Antibody swaps against a putative glutaredoxin protein

The target, a putative glutaredoxin protein: MGIHVLVRTTPPCGYCVKTKALLDMKGLAYTTEDHETPERVEAFKNAGHRSFPRVFIDDELIGGFDELQAHLQDKSSGDDDF

The starting antibody Fv, its heavy (HC) and light (LC) chains each numbered sequentially: VH: QVQLQESGPGLVKPSETLSLTCTVSGFSIGKNNWHWVRQAPGKGLEWLGVITYTGTTLYNTPFTSRLTISVDTSKNQFSLKLSSVTAADTAVYYCARDLYMFIRHWGQGTLVTVSS VL: EIVLTQSPDFQSVTPKEKVTITCRASQSVVYYLHWYQQKPDQSPKLLIKHAITLQSGIPSRFSGSGSGTDFTLTINSLEAEDAATYYCQQRESPRLTFGQGTKLEIK

Predicted starting complex, target first:
């Protein structure tokens, strides 16, 4: 499973933090791409993205935090104990 | 297993419009960005433009007045129109899928020759 | 526009030797630089993403290094099948650009 996350830290992005935390808690490997400069944010917008974070799994755009959370729930299927 | 296949006329007359279609299989077109890249014989790669999953287009500066990229979601296809072509537009044309960081999926390429 | 300048344009190389190709960006691209291999009559193939990350299925003799403006692709022990043209590509700006290419031929 290849997971990549488009994130920013300036200004602070709460859902970016939540997304990294969720992936860390699930023990899932991921890479990040930071968008700290105005130029990087403009590139992000010109690539069609409208909000942070953007989560990709196996070359597919899943969405943001809520979509990732739902996707991981479907994958685990059922209510496994942690 | 993403597959991209270019199709269209291999010969176009000067001053006419070059028109190509890329057929995408293996997933829905609406979740990624789609590029056209070309390569003149013996030359390097030249990025032409992109259409994004949100419908925004961005064209390389020399092509802004001549290039149109569009999507047909019902056919899972995207297309290229390049107007007012000259011999300088003779190239292999590739469609490509953007993974936000890199282009991993390339079509096979199709040669388009601009000649009388 | 971010211009990528590769060096050399062309190199005739001997199998088993180490080959180094450079890519210089006209302004910082941080690490958003990628390397592609294109064999004759084939589509480009991604070798390395993010300056250093080797793609699945690419031989370990390939490696990448650098950040900012100066990047290097290294083939540690050249094989005959590595005869190809190599391109760097940046995505720091919204308009993608490629280097002019480096052609490797076997002596």
């Amino acid at each position: 499973m290849g997971i990549h996350v488009l994130v920013r830290t300036t200004p602070p992005c709460g859902y970016c933090v939540k997304t990294k935390a969720l992936l860390d808690m699930k023990g899932l490997a991921y890479t990040t791409e930071d968008h700290e400069t105005p130029e990087r944010v403009e590139a992000f917008k010109n690539a069609g993205h409208r909000s942070f974070p953007r989560v990709f799994i196996d070359d597919e755009l899943i969405g943001g935090f809520d979509e990732l959370q739902a996707h991981l729930q479907d994958k685990s299927s059922g209510d496994d104990d942690f | 297993q993403v597959q991209l296949q270019e199709s269209g006329p291999g010969l176009v007359k000067p001053s006419e419009t070059l028109s190509l279609t890329c057929t995408v299989s293996g997933f829905s077109i609406g979740k990624n960005n789609w590029h056209w890249v070309r390569q003149a014989p013996g030359k390097g790669l030249e990025w032409l433009g992109v259409i994004t999953y949100t419908g925004t287009t961005l064209y390389n500066t020399p092509f802004t007045s001549r290039l149109t990229i569009s999507v047909d979601t019902s056919k899972n296809q995207f297309s290229l129109k390049l107007s007012s072509v000259t011999a300088a537009d003779t190239a292999v044309y590739y469609c490509a899928r953007d993974l936000y960081m890199f282009i991993r999926h390339w079509g096979q390429g199709t040669l388009v020759t601009v000649s009388s | 526009e971010i211009v990528l300048t590769q060096s050399p344009d062309f190199q005739s190389v001997t199998p088993k030797e180490k080959v180094t190709i450079t890519c210089r960006a006209s302004q910082s691209v941080v690490y958003y630089l990628h390397w592609y291999q294109q064999k004759p009559d084939q589509s480009p193939k991604l070798l390395i993403k993010h300056a250093i990350t080797l793609q699945s299925g690419i031989p370990s003799r390939f490696s990448g290094s650098g950040s900012g403006t100066d990047f290097t692709l290294t083939i540690n022990s050249l094989e005959a099948e590595d005869a190809a043209t190599y391109y760097c590509q940046q995505r720091e700006s919204p308009r993608l650009t490629f280097g002019q290419g480096t052609k490797l031929e076997i002596k």

Every structure and binding outcome here is predicted by computer, not measured.

What happens with HC Y100S and LC Y32K? HC Tyr100 lies against target His4, Leu6 and Phe56, hydrogen bonding to His4, while LC Tyr32 touches target Glu33 and Arg40.

Result: The mutant is expected to bind more strongly and becomes the parent, the base for further swaps. HC Ser100 keeps only the Phe56 contact. LC Lys32 forms a salt bridge with Glu33, which may outweigh repulsion from nearby Arg40.

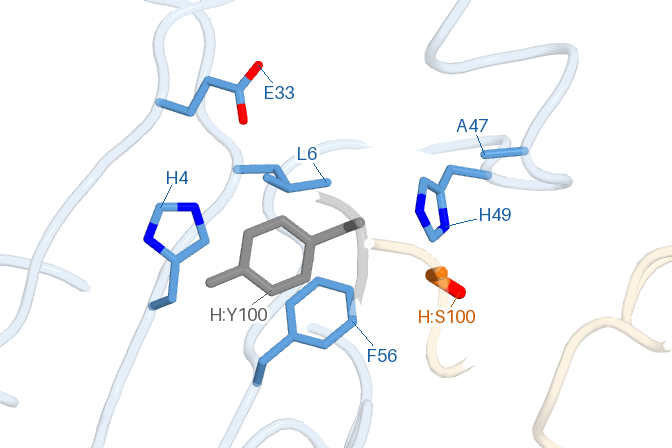
HC Y100S, old side chain gray and new orange, with target residues including His4, Leu6 and Phe56 in blue. Each close-up shows one of several predicted models, with close polar atoms joined by dashes; the text follows the consensus of the predictions, so the two can differ.

How do HC T52M, Y53S, T54L and M101T fare? HC Thr52 touches target Ala47 and Gly48, HC Tyr53 hydrogen bonds to target His49, and HC Thr54 to target Gly48 and Arg50. HC Met101 grazes target His4.

Result: A much weaker binder is expected, with no reliable placement on the target. Enlarging both threonines while removing the ring probably spoils a close, hydrogen-bonded fit.

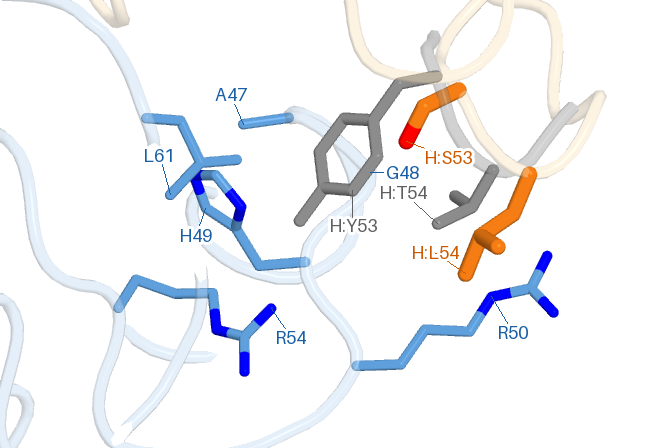
HC Y53S and T54L overlaid on the parent's pose, beside target Gly48, His49 and Arg50.

What about HC Y53F, L58V and S100G with LC E92V? HC Tyr53, Leu58 and Ser100 contact target His49, Asn46 and Phe56 respectively, and LC Glu92 pairs with target Arg40.

Result: These swaps are expected to reduce affinity sharply, and the modelled complex is uncertain. Losing the tyrosine hydroxyl or the salt bridge could contribute.

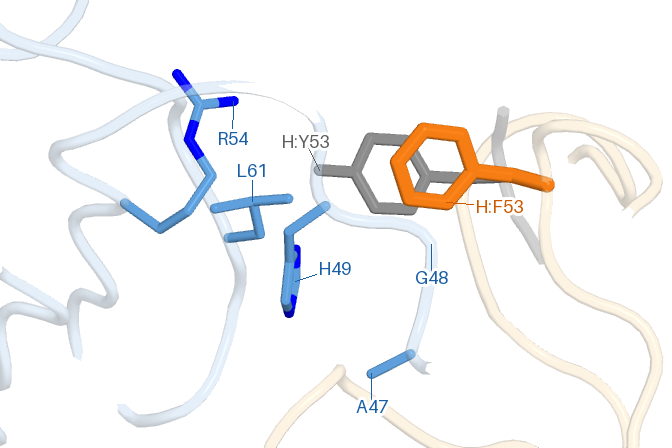
HC Y53F near target Gly48, His49 and Leu61.

HC Thr56 only brushes target Arg50, as LC Val30 does target Arg40. What follows from HC T56K and LC V30D?

Result: The pair is expected to enhance affinity and is carried forward. HC Lys56 meets target Lys45 and hydrogen bonds to target Asn46, while LC Asp30 forms a salt bridge with Arg40. Turning marginal contacts into polar partnerships likely helps.

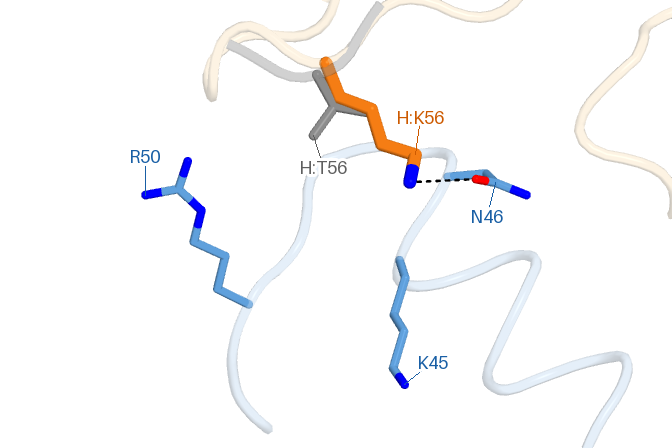
HC T56K with target Lys45, Asn46 and Arg50.

What do HC F102Y and LC K32Y do, given that HC Phe102 rests on target Asp59 and LC Lys32 pairs with target Glu33?

Result: Much weaker binding is expected, and no dependable pose emerges. This parent may rely on the lysine's salt bridge, though the added HC hydroxyl cannot be ruled out.

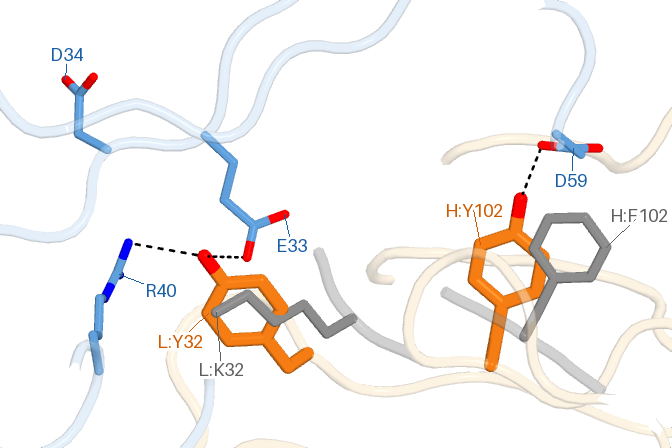
LC K32Y and HC F102Y with target Glu33, Arg40 and Asp59.

HC Thr52 and Thr54 both sit against target Gly48, the latter hydrogen bonding to its backbone. How does a mutant with HC T52F and T54Q compare?

Result: It is expected to be a far weaker binder and cannot be placed with confidence. Glycine permits a close approach, probably leaving little room for larger side chains.

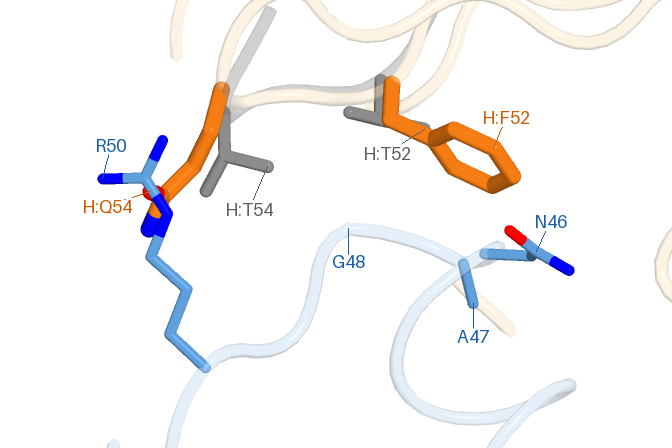
HC T52F and T54Q overlaid on the parent's pose, near target Ala47, Gly48 and Arg50.

What is the effect of HC L58Y with LC E92V? HC Leu58 touches target Asn46, and LC Glu92 pairs with target Arg40.

Result: Affinity is expected to fall steeply, with the binding geometry unresolved. Removing the glutamate may leave the repulsion between LC Lys32 and target Arg40 less well offset.

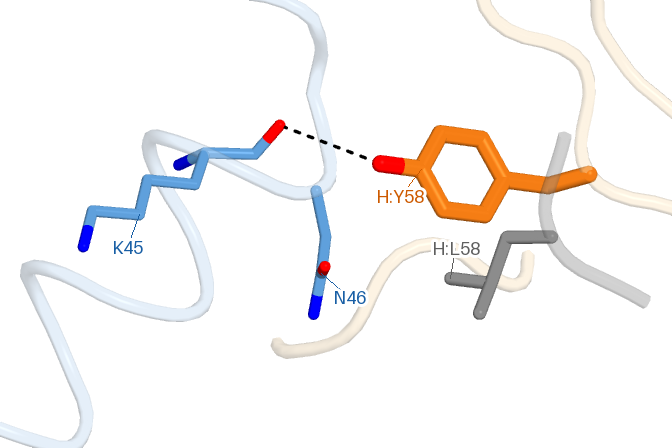
HC L58Y beside target Lys45 and Asn46.

How does HC F102Y fare with LC D30E, K32R and E92R? HC Phe102 touches target Asp59, LC Asp30 and Glu92 pair with target Arg40, and LC Lys32 with target Glu33.

Result: The set is expected to reduce affinity greatly. LC Glu30 and Arg32 preserve their bridges, but LC Arg92 turns to target Glu39, and HC Tyr102 scarcely reaches Asp59. Extra positive charge around Arg40 is a plausible cause.

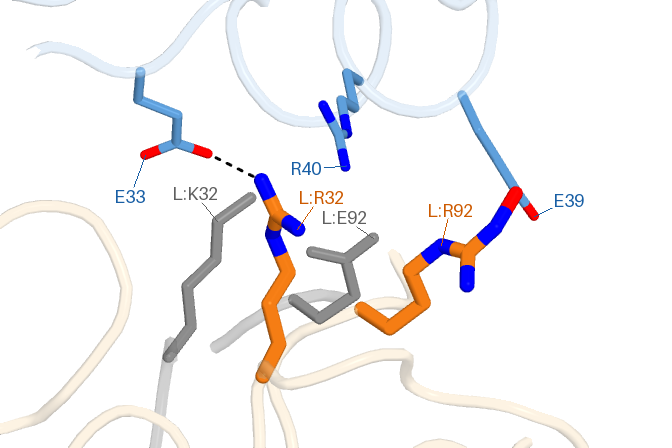
LC K32R and E92R with target Glu33, Glu39 and Arg40.

LC Arg91 and Glu92 form salt bridges with target Glu33 and Arg40 respectively. What comes of LC R91S and E92D?

Result: This mutant is expected to bind far more weakly. LC Ser91 has no lasting contact, and LC Asp92 only skims target Ala43. Losing both bridges likely matters: aspartate keeps the charge but has less reach.

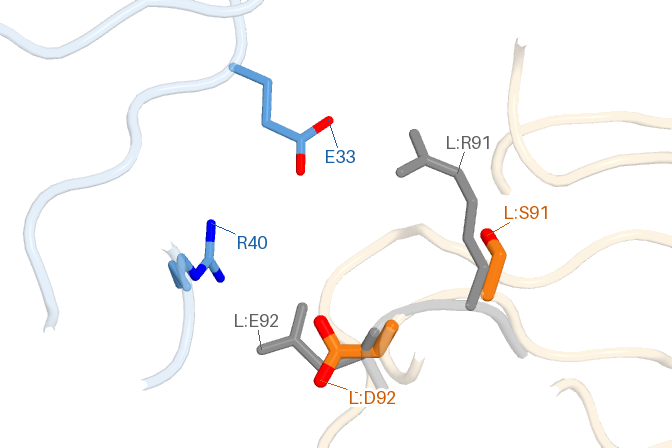
LC R91S and E92D with target Glu33 and Arg40.

What if LC K32Y and R91S replace the lysine and arginine that both pair with target Glu33?

Result: Greatly reduced affinity is expected, without a trustworthy pose. Glu33 presumably loses both positive partners with too little in return.

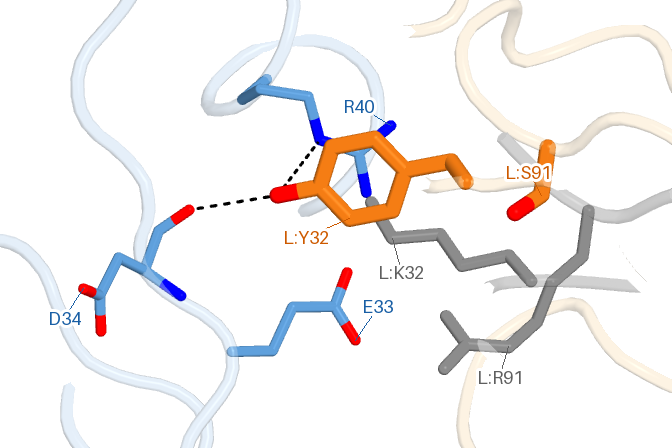
LC K32Y and R91S near target Glu33, Asp34 and Arg40.

How do HC T52F and LC E92D combine? HC Thr52 lies on target Ala47 and Gly48, and LC Glu92 pairs with target Arg40.

Result: A far weaker binder is expected, its position uncertain. Crowding by the ring, the shorter acid, or both could be responsible.

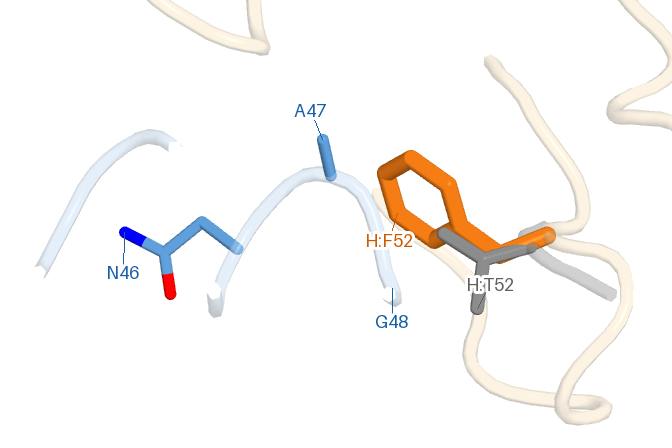
HC T52F beside target Asn46, Ala47 and Gly48.

What happens with HC K31R plus LC Y31I, K32Y and E92V? Neither chain's residue 31 has a steady contact, while LC Lys32 and Glu92 pair with target Glu33 and Arg40.

Result: These swaps are expected to enhance affinity, giving a new parent. LC Tyr32 hydrogen bonds to Glu33 and lies against target Arg40 and Ala43. LC Val92 touches target Glu39 and makes a backbone hydrogen bond with target Asn46. Both residues 31 make only glancing contacts. HC Arg104 gains a salt bridge to target Asp59, while LC Arg91 loses its bridge to Glu33.

LC K32Y and E92V each appeared in mutants predicted to be much weaker, but never together. Removing both charges may permit a rearranged interface built on packing and hydrogen bonds, although no swap can be credited alone.

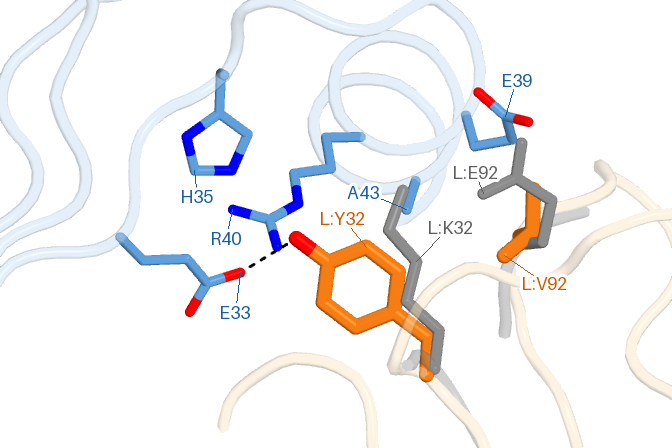
LC K32Y and E92V, the earlier binder overlaid on the new pose, with target Glu33, Glu39, Arg40 and Ala43.

HC Leu58 touches target Asn46, and HC Met101 now touches target Ala43. What do HC L58Y and M101Y bring?

Result: The mutant is expected to be a stronger binder and becomes the parent. HC Tyr58 stays on Asn46. HC Tyr101 spreads across target Glu33, His35, Ala43, Phe44 and Ala47, hydrogen bonding to His35. A ring with a polar tip seems to suit this mixed surface, though its effect is not isolated.

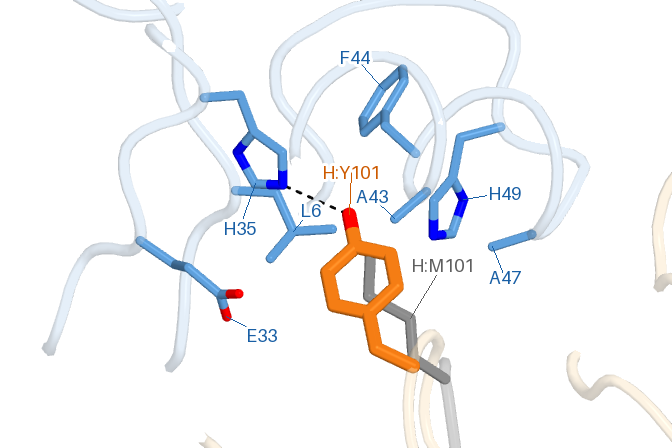
HC M101Y among target Glu33, His35, Ala43, Phe44 and Ala47.

What about HC L99G with LC I31T, R91S and V92A? HC Leu99 touches target Phe56 and Asp59, LC Ile31 meets target Arg40, LC Arg91 hydrogen bonds to the target Asn46 backbone, and LC Val92 contacts target Glu39 and Glu42.

Result: The swaps are expected to reduce affinity, so the parent stays. All three LC positions lose steady contact, and HC Gly99 hardly reaches its neighbours. The smaller residues probably give up useful packing.

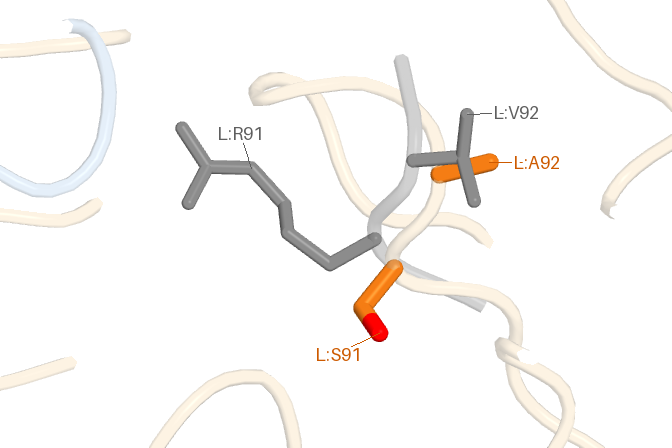
LC V92A and R91S, the earlier binder overlaid on the new pose.

HC Phe102 now has no steady contact, and HC Arg104 pairs with target Asp59. How do HC F102Y and R104S fare?

Result: Affinity is expected to be about unchanged, and the parent is kept. Neither new residue holds a target contact. The lost bridge apparently adds little, for reasons the contacts do not reveal.

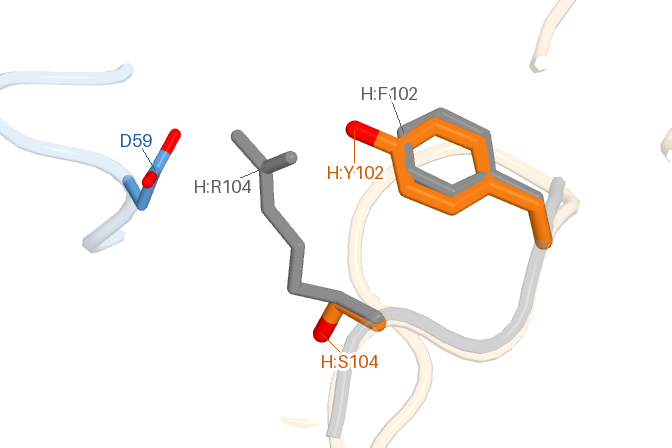
HC R104S and F102Y with target Asp59.

The best design carries HC K31R, T56K, L58Y, Y100S and M101Y with LC V30D, Y31I and E92V, and has LC Tyr32 restored. It is expected to be a far stronger binder than the start: VH: QVQLQESGPGLVKPSETLSLTCTVSGFSIGRNNWHWVRQAPGKGLEWLGVITYTGKTYYNTPFTSRLTISVDTSKNQFSLKLSSVTAADTAVYYCARDLSYFIRHWGQGTLVTVSS VL: EIVLTQSPDFQSVTPKEKVTITCRASQSVDIYLHWYQQKPDQSPKLLIKHAITLQSGIPSRFSGSGSGTDFTLTINSLEAEDAATYYCQQRVSPRLTFGQGTKLEIK

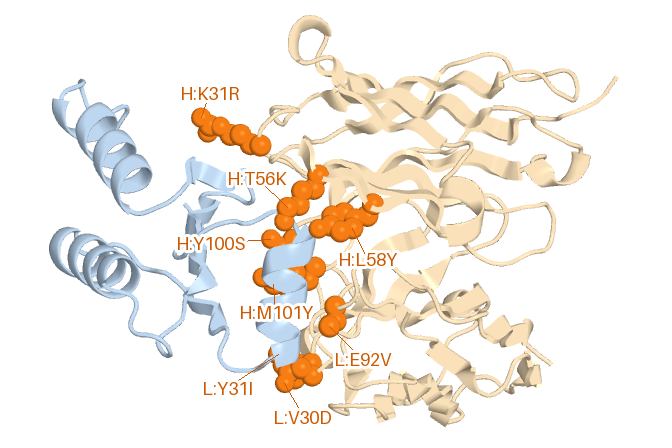
The final complex, target pale blue and binder pale orange, with side chains that differ from the start as orange spheres.

The predictions favor compact threonines at HC 52 and 54 flanking HC Tyr53, set against target Ala47 to Arg50. They also favor tyrosine at HC 101 beside target His35 and Phe44, and leucine at HC 99 on target Phe56. Along the target helix from Glu39 to Asn46, they favor aspartate at LC 30, arginine at LC 91, and packing side chains at LC 31, 32 and 92.

LC 32 and 92 appear best chosen together, as lysine with glutamate or, in the best design, tyrosine with valine. Although every mutant combines swaps, the predictions argue against mixing those pairs, adding bulk at HC 52 or 54, losing the HC Tyr53 hydroxyl, shrinking LC Arg91, or gathering positive charge near target Arg40.